Q: The target is a core-binding (CB) domain-containing protein from Bacteroidaceae, with this sequence: MLSEFVYAAARGVSPSTAQNYRTAVRSFIRFNGGRDVPLSSLNADAVRCYERWLHGRGVCPNTSSCYMSSLRAICNKAAAKRLVKDKAPFKGVFTGNERTVK

The binder is a nanobody, which starts as: QVQLQESGGGSVQAGGSLRLSCVASGSTDNIASTDWYRQAPGKQRELVAGIYANGDTEYGDFVKGRFTISRDNAKNTVYLQMDSLKPEDTAVYYCAAERRLPGWSQEMYWGHGTQVTVSS

The predicted pose of the binder on its target:
């Protein structure tokens, strides 16, 4: 579960990075109505919809980028620990043209 | 389909209080959040407060502890208690509901809005 894995993902990172991870995970769980999710549910569609949701709630681009970077780092660590099989759920989102075009 | 009906708006002097109500009807299962937004003339709509299905709450930075969102599930009603009102809180306040659909898509439903006017 994402809320449990965030503590494992935060091992060995700076205190500010650990807080960024926890804040990003809390934000994503809010996006899901406050319900926790399995790590495998963080697919490309979920991440794309989450980014749109952040914009609609008035989250500024810098904060949104920080949340997305934190979630990407968490997913990469999960894949490295063989807890998920999909290695690149954020590939299209973090390089998305909508941010660079606008 | 979700229908939202706001009530409780009106005029009040600065420092006063109002309580807004939002009653939801229709297909109210799978509501991920119920929120209050506001829009003043010439300004963009902004989030005031939200309450999530699990009971977690969220507030816009400008609220600074003055407003409280709550829910009565038995009445399908979400409340916004607004205390220590200031003239800059003058706006139309909208209730909104977000349904999470399969495949991570969403539907947003909006009420018609209720006017809040705060006189100095």
């Amino acid at each position: 579960m994402l809320s449990e894995f965030v503590y494992a993902a935060a091992r060995g990172v700076s205190p500010s990075t650990a807080q960024n991870y926890r804040t990003a995970v809390r934000s994503f769980i809010r996006f899901n109505g406050g319900r926790d999710v399995p790590l495998s549910s963080l697919n490309a569609d979920a991440v794309r919809c989450y980014e749109r949701w952040l914009h609609g709630r008035g989250v500024c681009p810098n904060t949104s980028s920080c949340y997305m970077s934190s979630l990407r780092a968490i997913c990469n660590k999960a894949a490295a620990k063989r807890l998920v099989k999909d290695k690149a759920p954020f590939k299209g989102v973090f390089t998305g043209n909508e941010r660079t075009v606008k | 389909q979700v229908q939202l009906q706001e009530s409780g708006g009106g005029s009040v002097q600065a420092g006063g209080s109002l309580r807004l109500s939002c009653v939801a009807s229709g297909s109210t299962d799978n509501i991920a959040s119920t929120d209050w937004y506001r829009q003043a003339p010439g300004k963009q709509r902004e989030l005031v407060a939200g309450i999530y299905a699990n009971g977690d709450t969220e507030y816009g930075d400008f609220v600074k502890g003055r407003f409280t969102i709550s829910r009565d599930n038995a009445k399908n009603t979400v409340y916004l208690q607004m205390d220590s009102l200031k003239p800059e809180d003058t706006a139309v306040y909208y209730c909104a509901a977000e349904r999470r659909l399969p495949g991570w898509s969403q539907e947003m439903y909006w009420g018609h809005g209720t006017q809040v006017t705060v006189s100095s």

Where do they meet?

A: On a mostly helical patch of the target, with arginines R26, R30 and R57, a hydrophobic group including F28, F31, A46, C49 and W53, and a loop through G33 and G34. The nanobody reaches it mainly with CDR2 and CDR3. Numbering is sequential along each chain, not by an antibody scheme. All structures and binding effects here are computed, not measured in a laboratory.

Each trial mutates the template, meaning the best design so far, and is judged against it. Residues are the binder's unless marked as the target's.

Q: Does D56->G, in CDR2, help or hurt predicted binding?

A: It hurts. D56 forms a salt bridge with target R30. Glycine removes the charge and makes the backbone more flexible, either of which could explain why the variant has no reliable placement on the target.

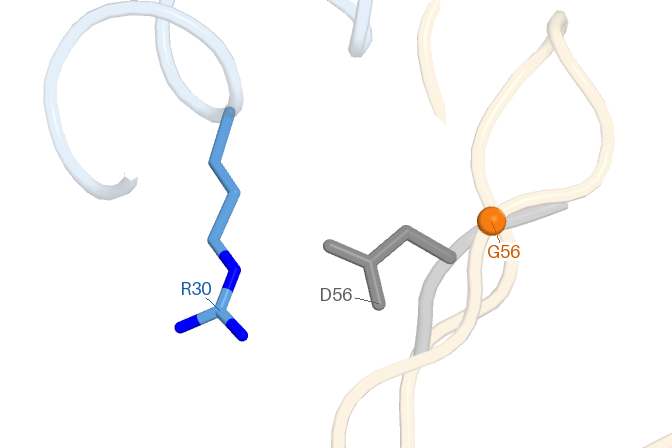
D56->G beside target R30, with the old side chain gray, the new one orange and target residues blue. Only one of the repeated predictions is pictured each time, with dashes for its possible hydrogen bonds; the text counts only contacts that most of the models share.

Q: Is the E58->I variant, also in CDR2, predicted to bind worse than the template?

A: Yes, far worse. E58 pairs with the positive charge of target R57, which isoleucine cannot do. The model finds no convincing complex, suggesting that this charge pair helps anchor the loop.

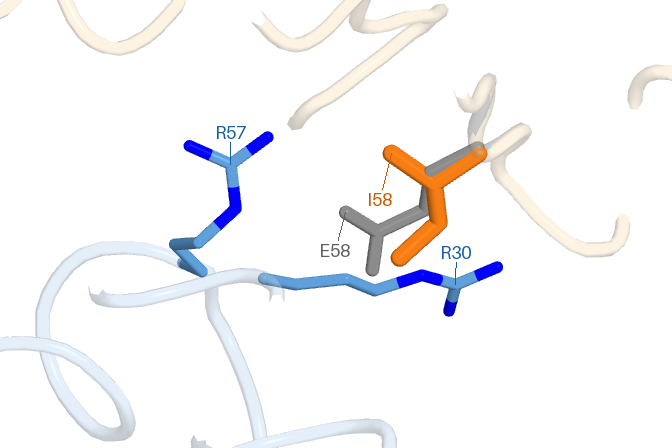
E58->I laid onto the earlier design's pose, with target R30 and R57.

Q: How do Y52->R and N54->V, both in CDR2, affect predicted recognition of the target?

A: Recognition suffers badly. Y52 rests against target R30, G33 and W53 and hydrogen-bonds to target R57, while N54 bonds to the backbone of target G33 and G34. The variant's position is uncertain. An arginine among the target's arginines could be repelled, but the valine may share the blame.

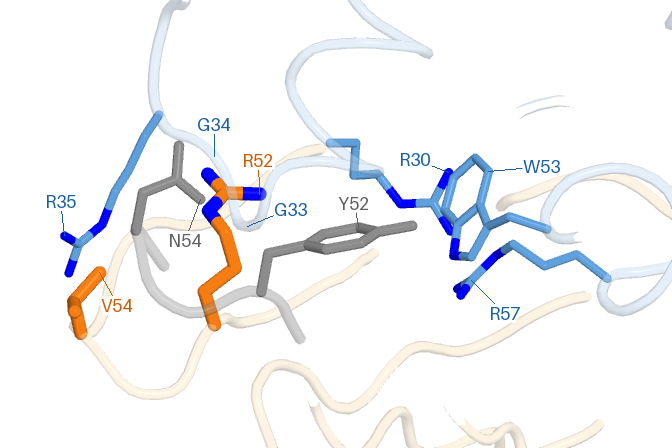
Y52->R and N54->V, with target R30, G33, G34, R35, W53 and R57.

Q: Does pairing G50->W with Y52->S in CDR2 help or hurt?

A: It hurts greatly in the prediction. G50 only grazes target R57, and Y52 supplies the ring beside it. The pair adds bulk at one position and strips it from the other, and no dependable complex emerges. Crowding, the missing ring or both could be responsible.

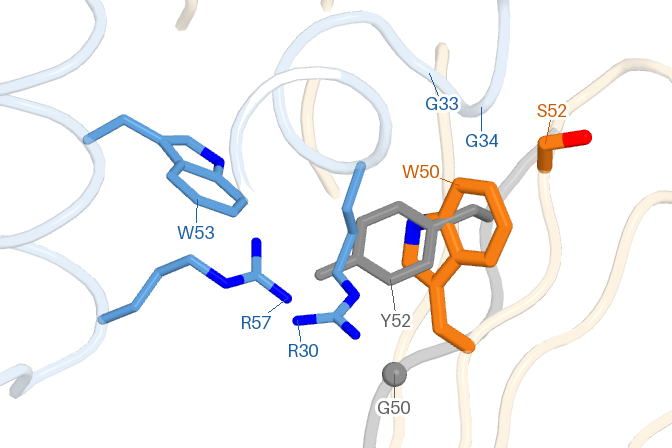
Y52->S and G50->W, with target R30, G33, G34, W53 and R57.

Q: Is a variant with S33->K in CDR1 and E58->P in CDR2 expected to bind worse?

A: Yes, much worse. S33 is at the edge of contact with target R57, so lysine could bring like charges together. Proline removes E58's salt bridge to that arginine and constrains the backbone. The variant cannot be placed reliably, and the two effects cannot be separated.

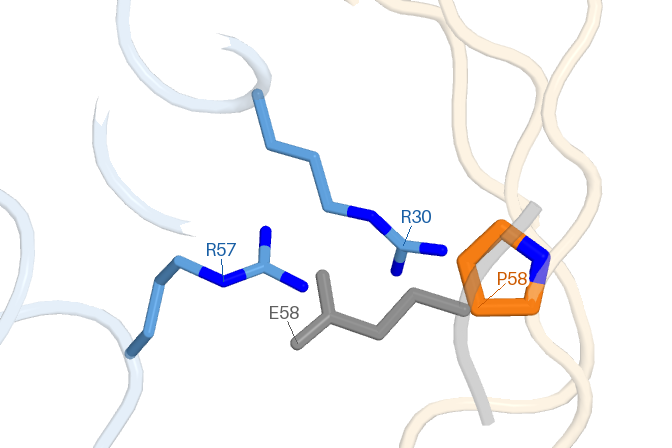
E58->P, with target R30 and R57.

Q: What does Y52->I alone do to predicted recognition?

A: Recognition suffers severely, and the model settles on no trustworthy arrangement. Isoleucine is hydrophobic, but it lacks both the flat ring lying against target R30, G33 and W53 and the hydroxyl reaching target R57. Hydrophobicity alone seems insufficient here.

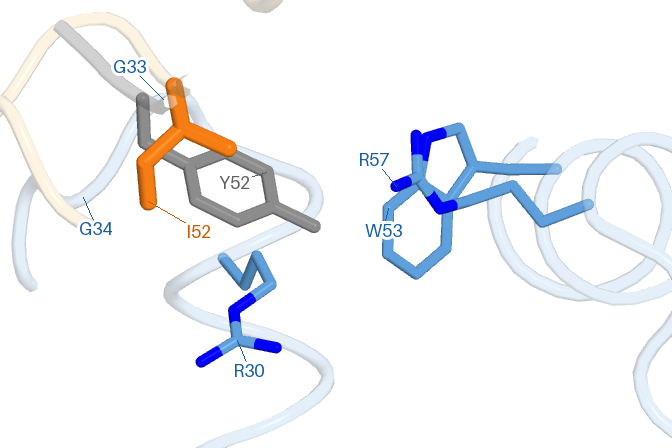
Y52->I, with target R30, G33, G34, W53 and R57.

Q: Does N54->S help or hurt?

A: It helps predicted binding, and the variant becomes the template. Serine keeps the backbone-to-backbone hydrogen bond with target G33 and still nestles against target G34, though asparagine's hydrogen bond to that glycine's backbone is gone. The contacts do not explain the gain. A smaller side chain may simply fit this close approach better.

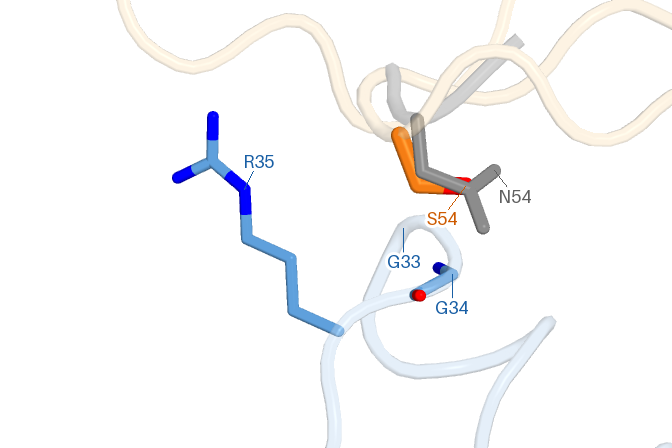
N54->S, with target G33, G34 and R35.

Q: Is a variant with A53->R in CDR2 and Q106->L in CDR3 predicted to be worse than this template?

A: Yes, by a wide margin. A53 bonds backbone to backbone with target G33, and Q106 lightly brushes target F31 and W53. The variant has no clear placement. A long, positive side chain may sit poorly near target R35, but the leucine could also contribute.

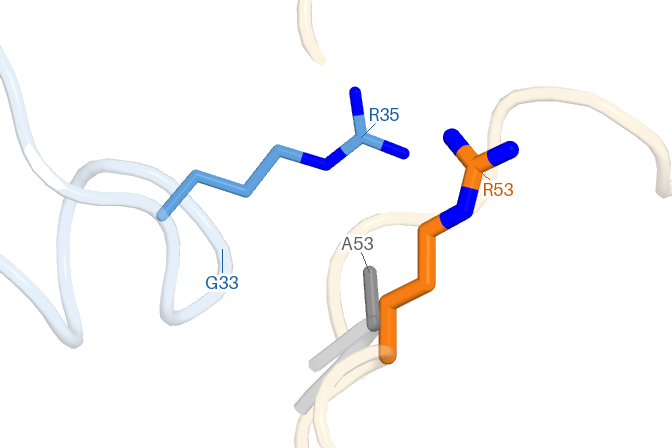
A53->R, with target G33 and R35.

Q: How does D56->Y affect modelled recognition?

A: Recognition suffers heavily. In this template, D56 forms salt bridges with target R26 as well as R30, and with tyrosine the model cannot position the binder with confidence. Both a tiny and a bulky neutral replacement do worse, which points to the negative charge as the useful feature.

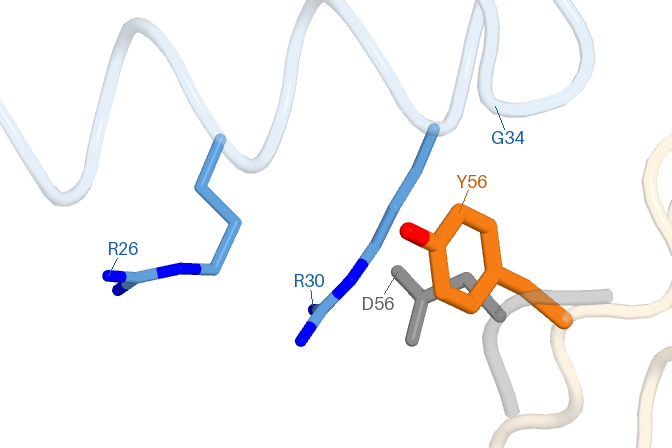
D56->Y, with target R26, R30 and G34.

Q: Does E98->F, in CDR3, help or hurt?

A: It helps in the prediction and is carried forward. E98 hydrogen-bonds to target W53 and forms a salt bridge with target R57, whereas phenylalanine lies against both. Nearby, Q106 gains contact with target F31 and a hydrogen bond to its backbone, R100 loses those same interactions, and M108 meets target G56.

A ring suits the flat faces of tryptophan and arginine. The lost charge is probably affordable because D35 and E58 can still pair with target R57.

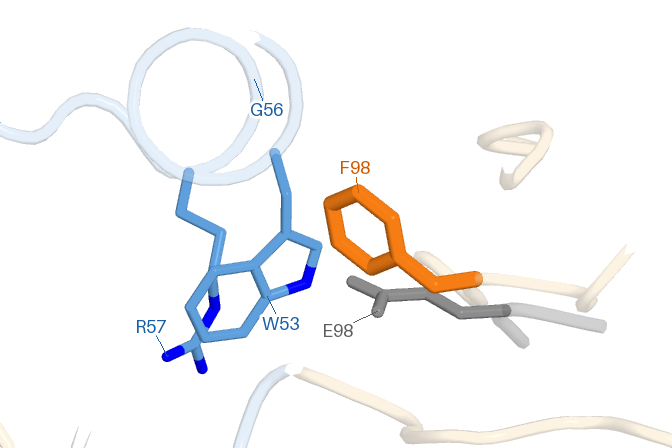
E98->F, with target W53, G56 and R57.

Q: Is the A32->V variant, in CDR1, expected to bind worse?

A: Yes, far worse. Alanine only skims target F31 and G33, while valine presses against that glycine. Meanwhile, D56 loses its salt bridge to target R26, and the backbone of T57 loses its hydrogen bond to target R30. The extra bulk may nudge the binder out of position, gaining a small contact at the cost of better ones.

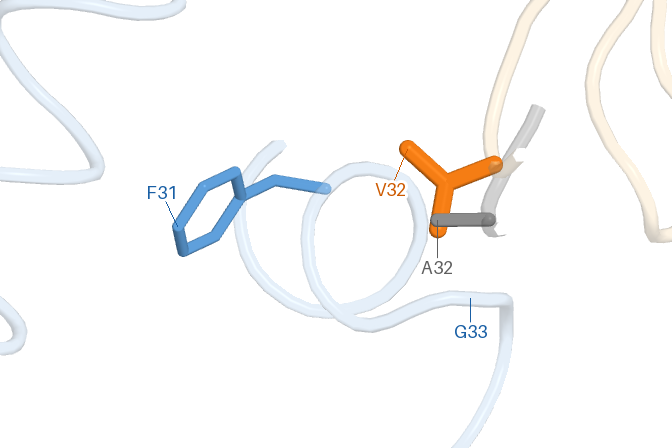
A32->V, with target F31 and G33.

Q: What do W104->H and Q106->K, both in CDR3, do to predicted recognition?

A: Recognition suffers badly, and the complex is left undetermined. W104 spreads across target F28, F31, S41, D45, A46 and C49, a surface that the smaller, more polar histidine would struggle to cover. Lysine may also disturb Q106's hydrogen bond to the backbone of target F31, so neither mutation can be singled out.

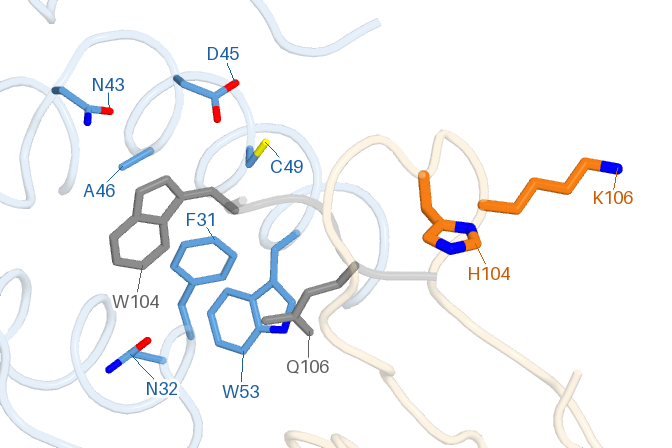
W104->H and Q106->K laid onto the earlier design's pose, with target F31, N32, N43, D45, A46, C49 and W53.

Q: Does R100->Y, in CDR3, help or hurt?

A: It hurts predicted binding considerably. In the template, R100 hydrogen-bonds to target N32, and with tyrosine no credible arrangement appears. A rigid ring probably cannot match the reach of a long, flexible hydrogen-bond donor.

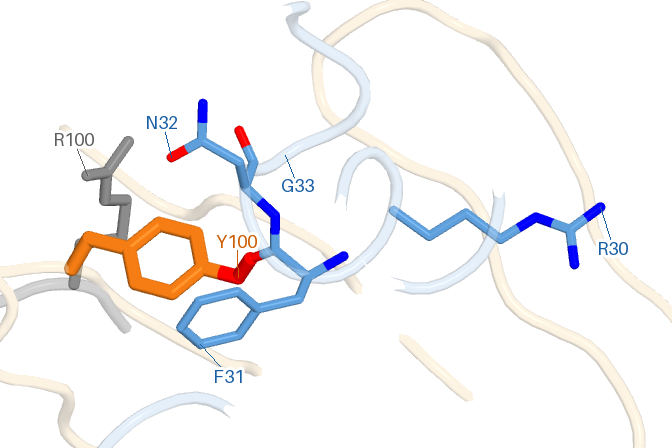
R100->Y, with target R30, F31, N32 and G33.

Q: Is the S105->I variant, in CDR3, predicted to be worse than the template?

A: Yes, much worse. Serine has only faint contact with target C49, and isoleucine makes no lasting contact at all. Its neighbours change too. W104 gains a hydrogen bond to the backbone of target S41 but loses its snug fit against target S41 and C49, and Q106 loses its bond to the backbone of target F31. The larger side chain probably reshapes the loop.

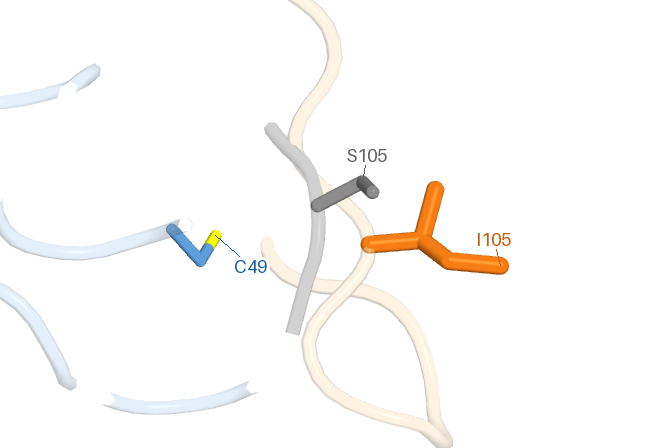
S105->I, with target C49.

Q: How does F98->L affect predicted recognition?

A: Recognition suffers sharply. Phenylalanine covers target W53 and R57, while leucine hardly reaches the tryptophan. L47 gains contact with target R57 and Y52 with target W53, but M108 comes away from target G56. This suggests that the benefit at 98 depends on a broad ring rather than just a nonpolar side chain.

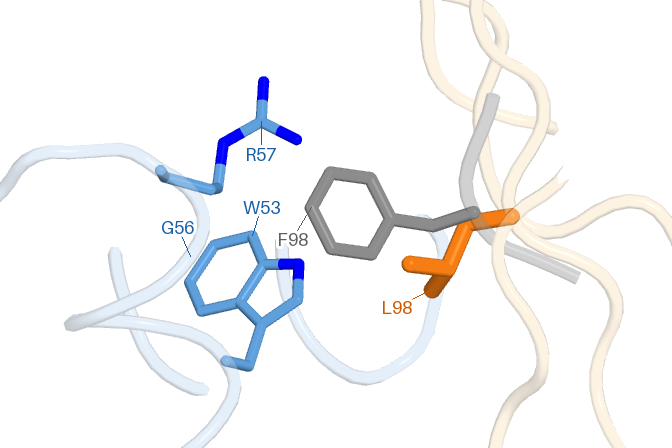
F98->L, with target W53, G56 and R57.

Q: Does combining Y52->F in CDR2 with P102->S in CDR3 help or hurt?

A: It helps predicted binding, and both mutations enter the template. F52 stays against target R30 and G33 and now leans on target R57 in place of tyrosine's hydrogen bond, so the hydroxyl looks dispensable. Position 102 has no persistent target contact before or after, though removing a proline could relax the loop. Either mutation could account for the gain.

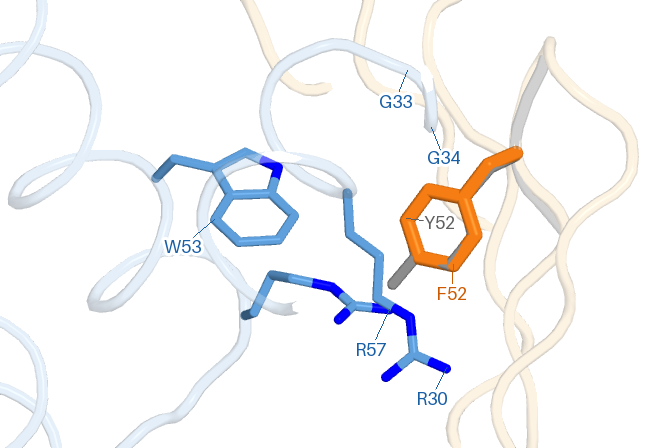
Y52->F, with target R30, G33, G34, W53 and R57.

Q: Is the E58->F variant expected to bind worse?

A: Yes, far worse. E58 now lies along target R30 and forms salt bridges with both it and target R57. With phenylalanine, the placement becomes unreliable. As with isoleucine, the likely cause is the lost charge: a ring suits 98 but apparently cannot replace an acid between these arginines.

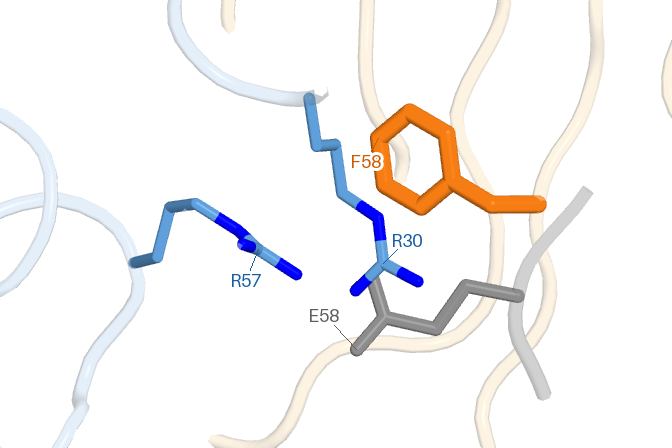
E58->F, with target R30 and R57.

Q: What do A53->Q in CDR2 and W104->I in CDR3 do to modelled recognition?

A: Recognition suffers greatly. Glutamine keeps the backbone bond to target G33, sits closer against it and adds a hydrogen bond to target R35. Isoleucine retains target D45, A46 and C49 but gives up tryptophan's contacts with target F28, F31, N32 and S41. R100 also loses its bond to target N32. The shrunken footprint at 104 is the likelier cause, though it is not tested alone.

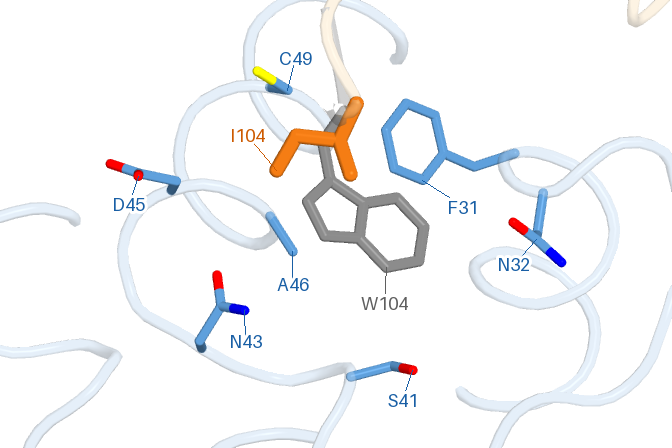
W104->I, with target F31, N32, S41, N43, D45, A46 and C49.

Q: Does F52->L together with S105->R help or hurt?

A: It hurts badly in the prediction. Leucine still meets target R30 and G33 but no longer target R57, and arginine, like serine, only grazes target C49. Framework residue Y37 loses contact with target R57, while D56's salt bridge and T57's backbone bond to target R30 both disappear. The result fits a need for a ring at 52 and a small residue at 105, without showing which matters more.

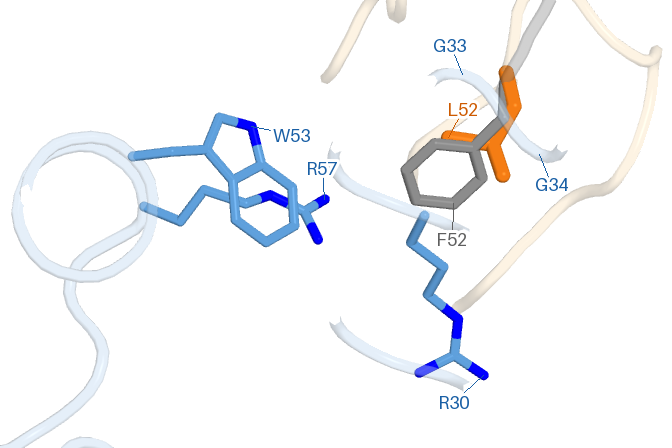
F52->L, with target R30, G33, G34, W53 and R57.

Q: Which design is best overall?

A: The one carrying Y52->F, N54->S, E98->F and P102->S. It is predicted to bind far better than the start, and its interface is modelled with confidence. Its sequence is: QVQLQESGGGSVQAGGSLRLSCVASGSTDNIASTDWYRQAPGKQRELVAGIFASGDTEYGDFVKGRFTISRDNAKNTVYLQMDSLKPEDTAVYYCAAFRRLSGWSQEMYWGHGTQVTVSS

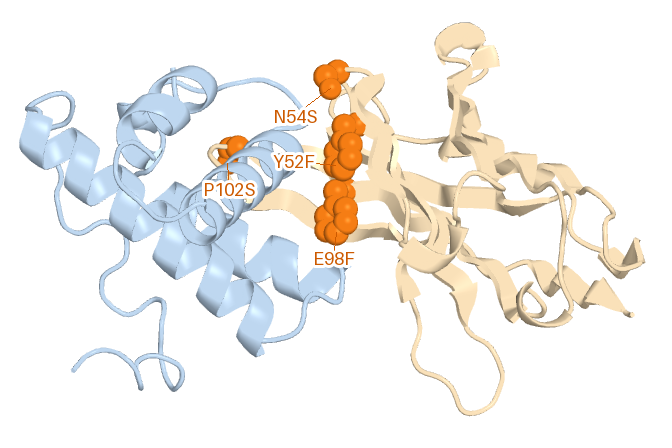
The final complex, with the target pale blue, the binder pale orange and the side chains that differ from the start as orange spheres.

Q: So what does this target want from a binder?

A: The predictions favor meeting its arginines with both acids and rings. D56 pairs with target R26 and R30, and E58 with target R30 and R57. The untested D35 also pairs with target R57. Among the rings, F52 lies against target R30, G33 and R57, and F98 covers target W53, G56 and R57.

Beside the target's G33 and G34, they favor small residues, with A32 close by and A53 and S54 making backbone hydrogen bonds. In CDR3, they favor a large aromatic at 104 for the patch around target F28, F31, A46 and C49, and a small serine at 105. Hydrogen-bond donors R100 and Q106 reach target N32 and the backbone of target F31. The evidence for 53, 104 and 106 comes only from paired mutations.

The changes to avoid, by these predictions, are removing the charge at 56 or 58, swapping the rings at 52 or 98 for aliphatic side chains, putting tyrosine at 100, and adding bulk at 32 or 105, where a residue that hardly meets the target can still unsettle the contacts around it.